# Side-chain requirements of a nanobody directed at a HipA subdomain protein

The starting design is a nanobody that rests all three CDR loops and part of its framework against the target, a bacterial HipA N-terminal subdomain 1 domain-containing protein. All structures and binding outcomes described here are predicted rather than measured.

Target sequence: MKLLEEITTFPEGPRLTLERQYGIGSAEAFYENAVRRPDGIQQALGIDQAELDRLQRTVEGYLAPDFVERCRQPVVRRPRGALSPSDYPLRRKAQASASSP

Starting nanobody: QVQLVETGGGLVQPGGSLRLSCTASGFTISFADLTWYRQAPGKQRELVAVIRGVDDETNYTDSVRGRFTISRDNTKNMVYLQMNSLKPEDTAVYYCNVFWRDSWGQGTQVTVSS

Computed backbone of the complex, before any changes:
Amino acid sequence: MKLLEEITTFPEGPRLTLERQYGIGSAEAFYENAVRRPDGIQQALGIDQAELDRLQRTVEGYLAPDFVERCRQPVVRRPRGALSPSDYPLRRKAQASASSP
Amino acid sequence: QVQLVETGGGLVQPGGSLRLSCTASGFTISFADLTWYRQAPGKQRELVAVIRGVDDETNYTDSVRGRFTISRDNTKNMVYLQMNSLKPEDTAVYYCNVFWRDSWGQGTQVTVSS
């Protein structure tokens, strides 16, 4: 898991909106929602698809390549996309926990 | 700001049921990954259940699978945990949270005792 607040190139305004109004604080959650529910994220942030594409590119470099590829697949992807309790640890300094090589 | 308040705990006999509620305020839950955790006395807080924001897919820790059900009502801004077939080992304070946050409410006490 990579926190949006750790991505200094992600704009602060959209980040605070995602965190405070929508409970989205990870790059993974933002990216998957942006891919699967783009209209909802556009409305939430007051942006168009071009700006959403720019935000997605901003976070892509911090995401595992196989995670990005899975977001492009059809939604039902078991065992391949199922989240587990280990994916939702108690929050502490788990820096780079969602990072890839 | 984001606030989550847990209710619905109580004392029940083994085999009983409870439904926990979590009222969210200051944010809308429809995109969020929502979780229930529990903490028994002298133990670390452990994940119990998750419901994904993107597609409402759910998952559970093995000890509660088949007995507990997480759900949400986005129009009421609420999260629920239906707990069936309760056992003494389910005794804990239960917490609702948004996945990435490390700030916790008071929780709600569940006590399962014969």

Numbering is sequential along each chain and follows no antibody scheme. In CDR1, Phe27, Thr28 and Ala32 line the target's Gln21–Gly23 segment, while Phe31 lies among target Tyr22, Ile24, Asn33, Arg37, Gly40 and Ile41. CDR2 faces a charged surface that includes target Glu32, Arg36 and Arg37. In CDR3, Trp100 covers target Gly23–Gly25, and Phe99 joins framework residues around target Tyr88.

## 1. F31Y and V54A

The replacements F31Y in CDR1 and V54A in CDR2 give a predicted gain, and both are carried forward. Tyr31 keeps the phenylalanine's packing and adds a backbone hydrogen bond to target Asn33. Ala54 still touches target Glu32 and Asn33 but leaves Arg36, and binder Asp55 comes near the similarly charged Glu32. Keeping the ring while trimming CDR2 may ease the fit around Asn33, although neither replacement can be credited alone.

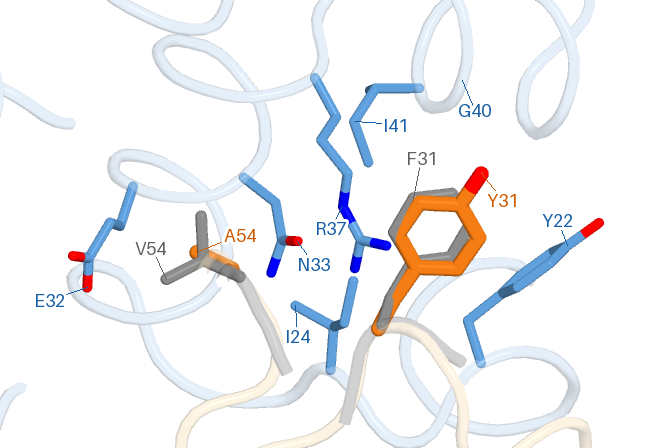
F31Y and V54A near target Tyr22, Glu32, Asn33 and Arg37, with old side chains gray, new ones orange and target residues blue. Here and below, any dashes link polar atoms that lie close in one sampled model; a bond that most other predictions lack is treated as absent in the text.

## 2. F27A and Y31G

Combining F27A and Y31G in CDR1 is predicted to be severely damaging. No reliable pose emerges. The candidate lacks both the ring that covers target Gln21 and Gly23 and the ring lodged among Tyr22, Ile24 and Arg37, so lost packing is the likely cause.

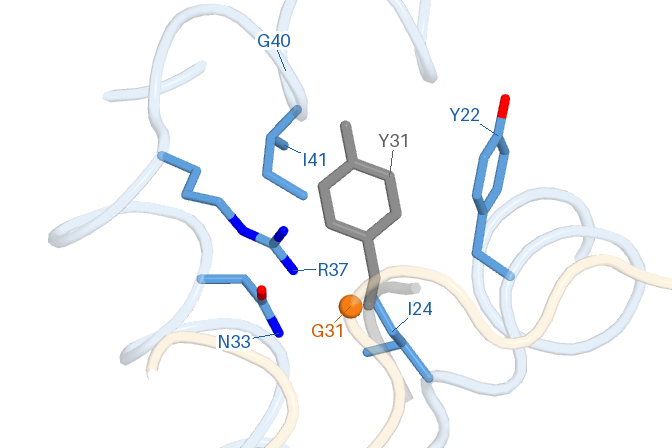
Y31G overlaid on the earlier pose, among target Tyr22, Ile24, Asn33 and Arg37.

## 3. A32M and F99Y

With A32M in CDR1 and F99Y in CDR3, computed binding goes down sharply. The nanobody cannot be placed with confidence. Ala32 ordinarily sits against target Gly23, where methionine may lack room, while tyrosine adds a polar hydroxyl to a ring that meets target Met1, Tyr88 and Pro89. Either change could contribute.

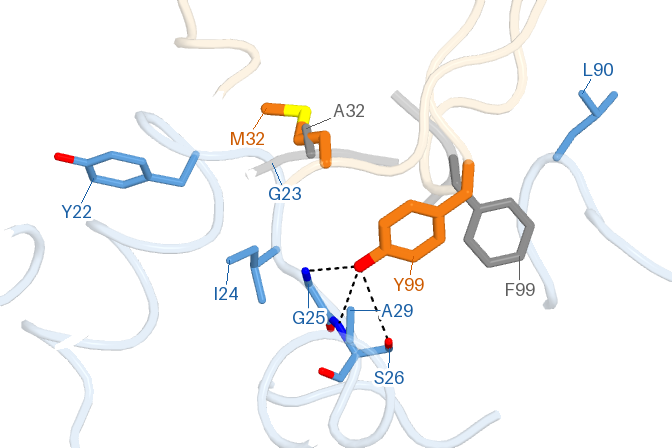
A32M and F99Y, shown with target Tyr22, Gly23, Ile24 and Leu90.

## 4. F27T and F99Y

Pairing F27T with F99Y produces a large predicted loss. Thr27 hydrogen-bonds to the backbone of target Gln21, Tyr22 and Gly23, and Tyr99 to that of Pro89. However, position 27 no longer packs against Gly23, and binder Tyr31 loses target Ile41. The new bonds apparently do not compensate, perhaps because polar groups must give up water to form them.

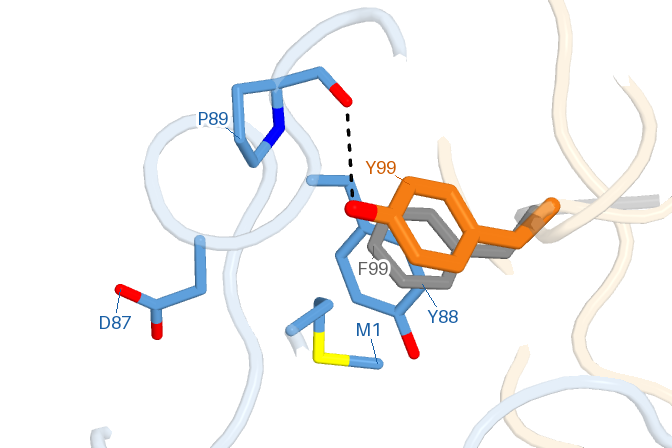
F99Y beside target Met1, Asp87, Tyr88 and Pro89.

## 5. A54D and N59D

The CDR2 replacements A54D and N59D are predicted to be strongly damaging. The resulting pose is uncertain, but the earlier one suggests two liabilities. Asp54 would bring a negative charge close to target Glu32, and Asp59 would remove the amide of a residue that touches target Leu83 and hydrogen-bonds to its backbone.

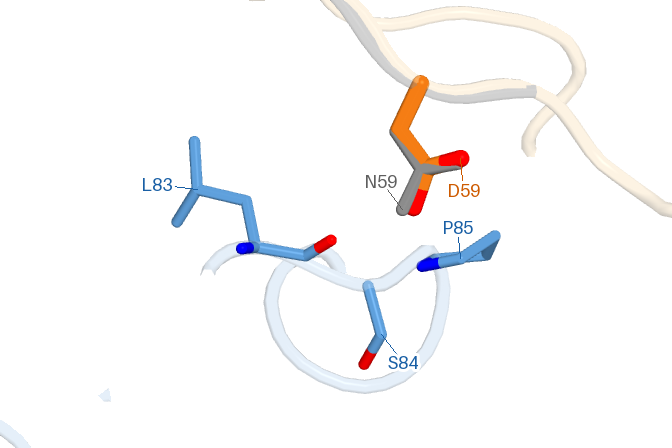
N59D superimposed on the earlier pose, beside target Leu83, Ser84 and Pro85.

## 6. G53D

G53D alone, in CDR2, brings a large predicted loss. In the best design so far, Gly53 hydrogen-bonds through its backbone to target Arg37; with aspartate, no dependable complex is modelled. An acid might seem well suited to a nearby arginine, but this close approach probably requires glycine's small size or backbone freedom.

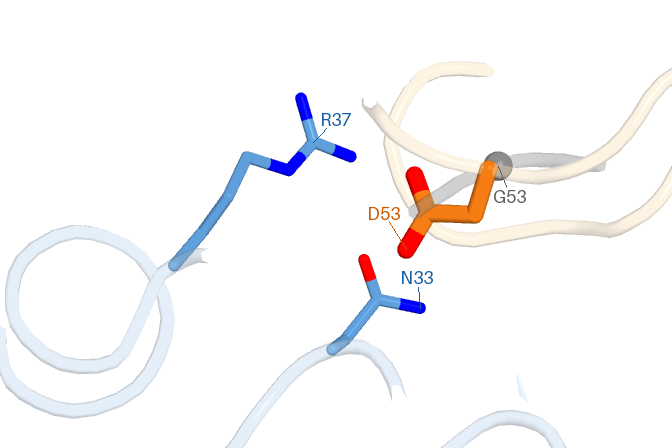
G53D placed on the earlier pose, next to target Asn33 and Arg37.

## 7. S30E and R52K

With S30E in CDR1 and R52K in CDR2, computed binding goes up, and both join the best design so far. Glu30 retains the backbone hydrogen bond to target Arg37 and adds packing and a salt bridge there. Lys52 preserves the salt bridge to target Glu32, sheds the close approach to the positively charged Arg78, and trades contact with Leu83 for packing and a hydrogen bond with Tyr88. Better charge matching plausibly explains the joint result, even though binder Asp33 now lies near target Glu32.

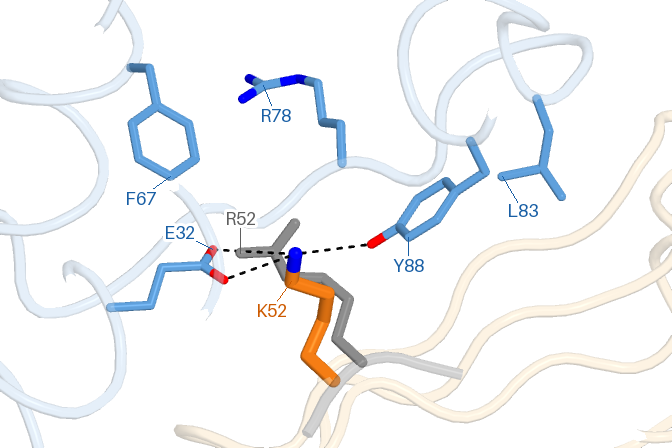
R52K among target Glu32, Arg78, Leu83 and Tyr88.

## 8. A32I

A32I in CDR1 is predicted to be highly damaging. The alanine's contact with target Gly23 gives way to a complex with no trustworthy arrangement. Packing against glycine means packing against the main chain, which probably leaves space for a methyl group but not for branched isoleucine. The same reading fits the earlier methionine.

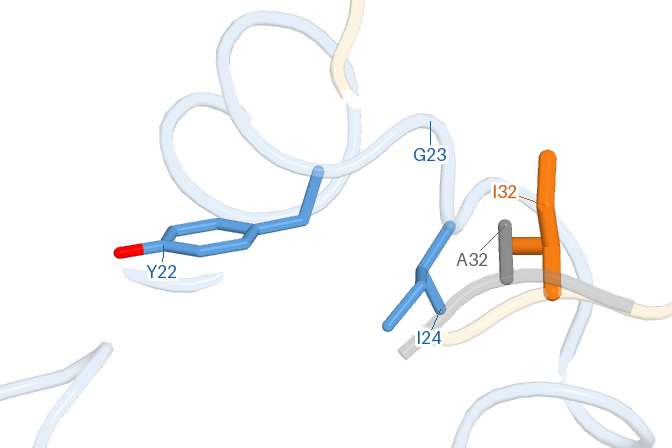
A32I facing target Tyr22, Gly23 and Ile24.

## 9. A54I and R101L

A54I in CDR2 together with R101L in CDR3 gives a large predicted loss. Ile54 adds target Arg37 to the alanine's contacts, which at this stage are Glu32, Asn33 and Arg36. Leu101 only grazes target Arg91, and the arginine it replaces has no stable partner. Binder Glu30 stops packing against Arg37, suggesting that isoleucine crowds this site, although a cost from R101L cannot be excluded.

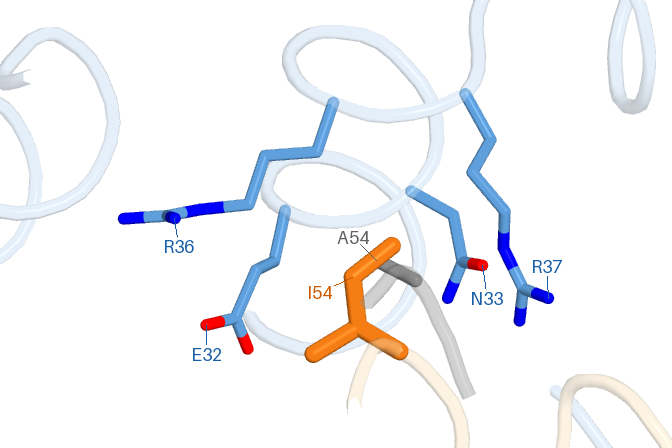
A54I against target Glu32, Asn33, Arg36 and Arg37.

## 10. G53E

Under G53E, computed binding goes down steeply. Like aspartate, glutamate yields no convincing pose in place of the glycine's backbone bond to target Arg37. Its longer reach does not help, which supports the inference that this position has little room for a side chain.

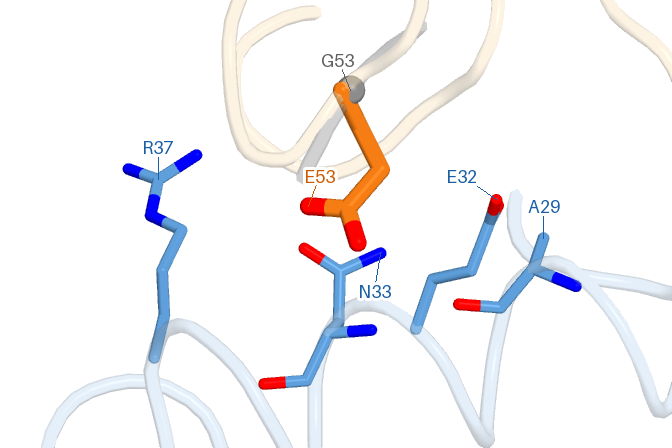
G53E mapped onto the earlier pose, near target Ala29, Glu32, Asn33 and Arg37.

## 11. F27V and A54M

The candidate carrying F27V and A54M shows a large predicted loss. Its binding mode is unresolved. Valine may cover target Gln21 and Gly23 less well than a flat ring, and methionine may overfill the space beside Glu32, Asn33 and Arg36, but the effects cannot be separated.

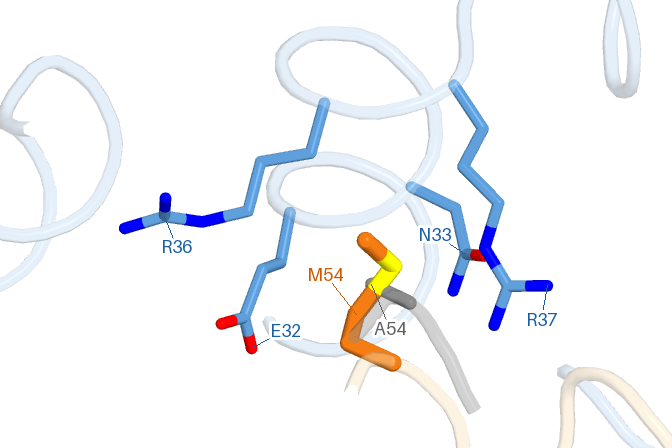
A54M with target Glu32, Asn33, Arg36 and Arg37.

## 12. N59Q

N59Q in CDR2 is predicted to be tolerated, leaving computed binding about the same. Glutamine rests against target Leu83 as asparagine does, so the site seems to accept a neutral amide of either length. Asn59 is retained.

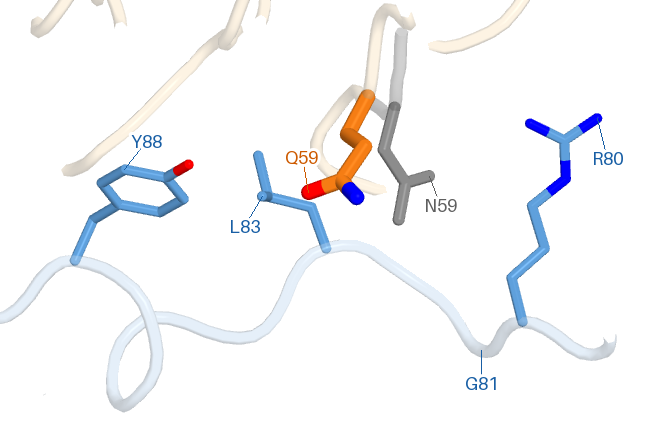
N59Q near target Arg80, Gly81, Leu83 and Tyr88.

## 13. Y31V and A54Y

Y31V with A54Y is predicted to be very damaging. No reliable interface is available to inspect. Valine probably cannot span the site that Tyr31 occupies between target Tyr22 and Arg37, while tyrosine at position 54 puts a large ring where alanine already reaches the target helix.

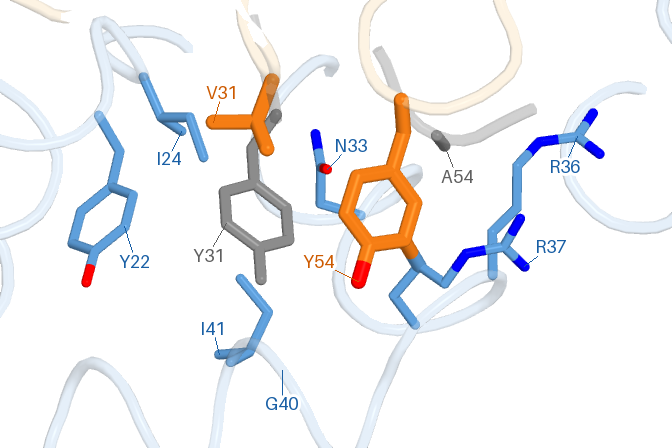
Y31V and A54Y among target Tyr22, Ile24, Asn33, Arg36 and Arg37.

## 14. F99L

F99L in CDR3 is predicted to be advantageous and is carried forward. Phenylalanine touches target Met1, Tyr88 and Pro89, whereas leucine keeps only Tyr88, and binder Trp100 now reaches Met1. A smaller hydrophobic side chain may let the neighbouring tryptophan settle better, improving the fit despite touching less of the target itself.

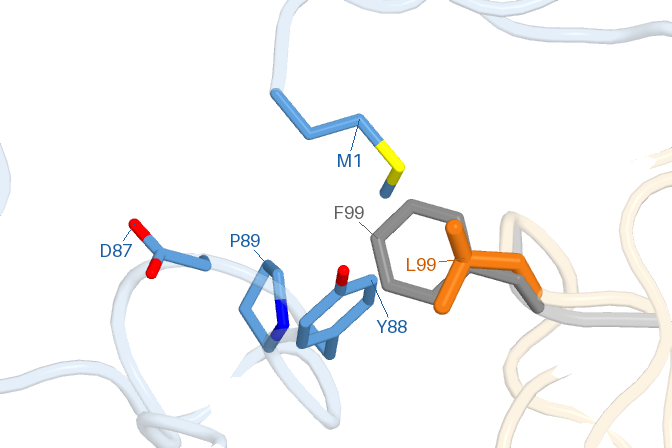
F99L alongside target Met1, Asp87, Tyr88 and Pro89.

## 15. L99Y

L99Y, at the same position, gives a predicted loss, so leucine stays. Tyrosine keeps target Tyr88 and regains Met1, and contacts alone therefore do not explain the result. Since leucine outperforms both aromatic residues, a compact aliphatic shape probably suits this site better.

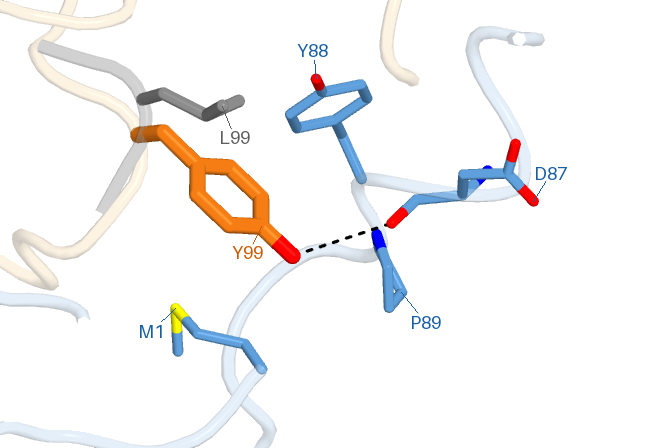
L99Y next to target Met1, Asp87, Tyr88 and Pro89.

## 16. F27P and D33N

With F27P and D33N in CDR1, computed binding goes down greatly. Asn33 removes the like-charge pairing with target Glu32 and hydrogen-bonds to the backbone of Tyr22 and Gly23, but Pro27 only brushes Gln21 and Tyr22. The nanobody shifts: its Ala32 and Ala54 gain contacts, while Thr28 loses its backbone bond to target Gln21 and its contact with Tyr22, and Glu30 loses packing against Arg37. Proline may distort the loop, and the effect of D33N alone remains unknown.

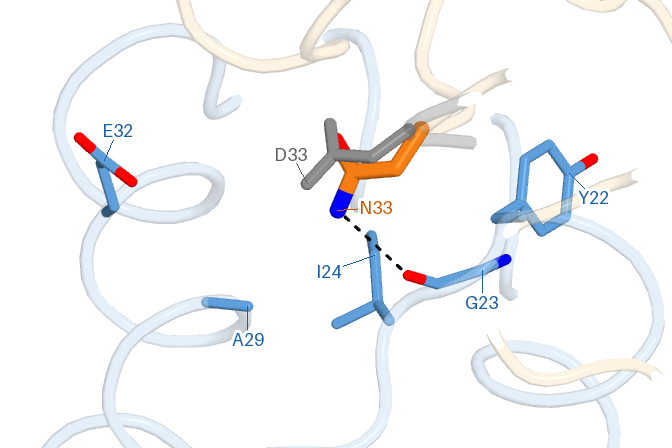
D33N near target Tyr22, Gly23 and Glu32.

## The resulting design and what the target favors

The best design overall is candidate 14, which carries S30E, F31Y, R52K, V54A and F99L. It shows a large predicted gain over the start, and its interface is modelled with confidence.

Final nanobody: QVQLVETGGGLVQPGGSLRLSCTASGFTIEYADLTWYRQAPGKQRELVAVIKGADDETNYTDSVRGRFTISRDNTKNMVYLQMNSLKPEDTAVYYCNVLWRDSWGQGTQVTVSS

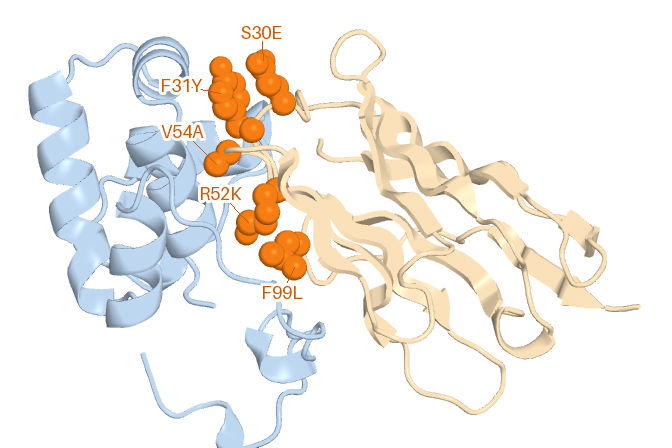
The final complex, with the target pale blue, the nanobody pale orange and side chains that differ from the start as orange spheres.

The predictions favor aromatic residues at binder positions 27 and 31, covering the target's Gln21–Ile24 segment and the adjacent helix. They also favor glutamate at 30 opposite target Arg37, lysine at 52 opposite Glu32, and alanine at 54. All of these preferences rest on paired replacements. Single replacements more directly support alanine at 32, glycine at 53, leucine at 99 against target Tyr88, and either neutral amide at 59.

Binder Thr28, Trp100 and the framework residues Tyr37, Leu47 and Trp104 also carry the modelled interface, though they are never varied. The changes to avoid appear to be removing the CDR1 rings, adding bulk at 32 or 54, placing acids at 53 and possibly at 54 or 59, and using tyrosine at 99. Overall, the predictions favor a binder that keeps its aromatic packing, complements the target's charges and stays small where the chains approach most closely.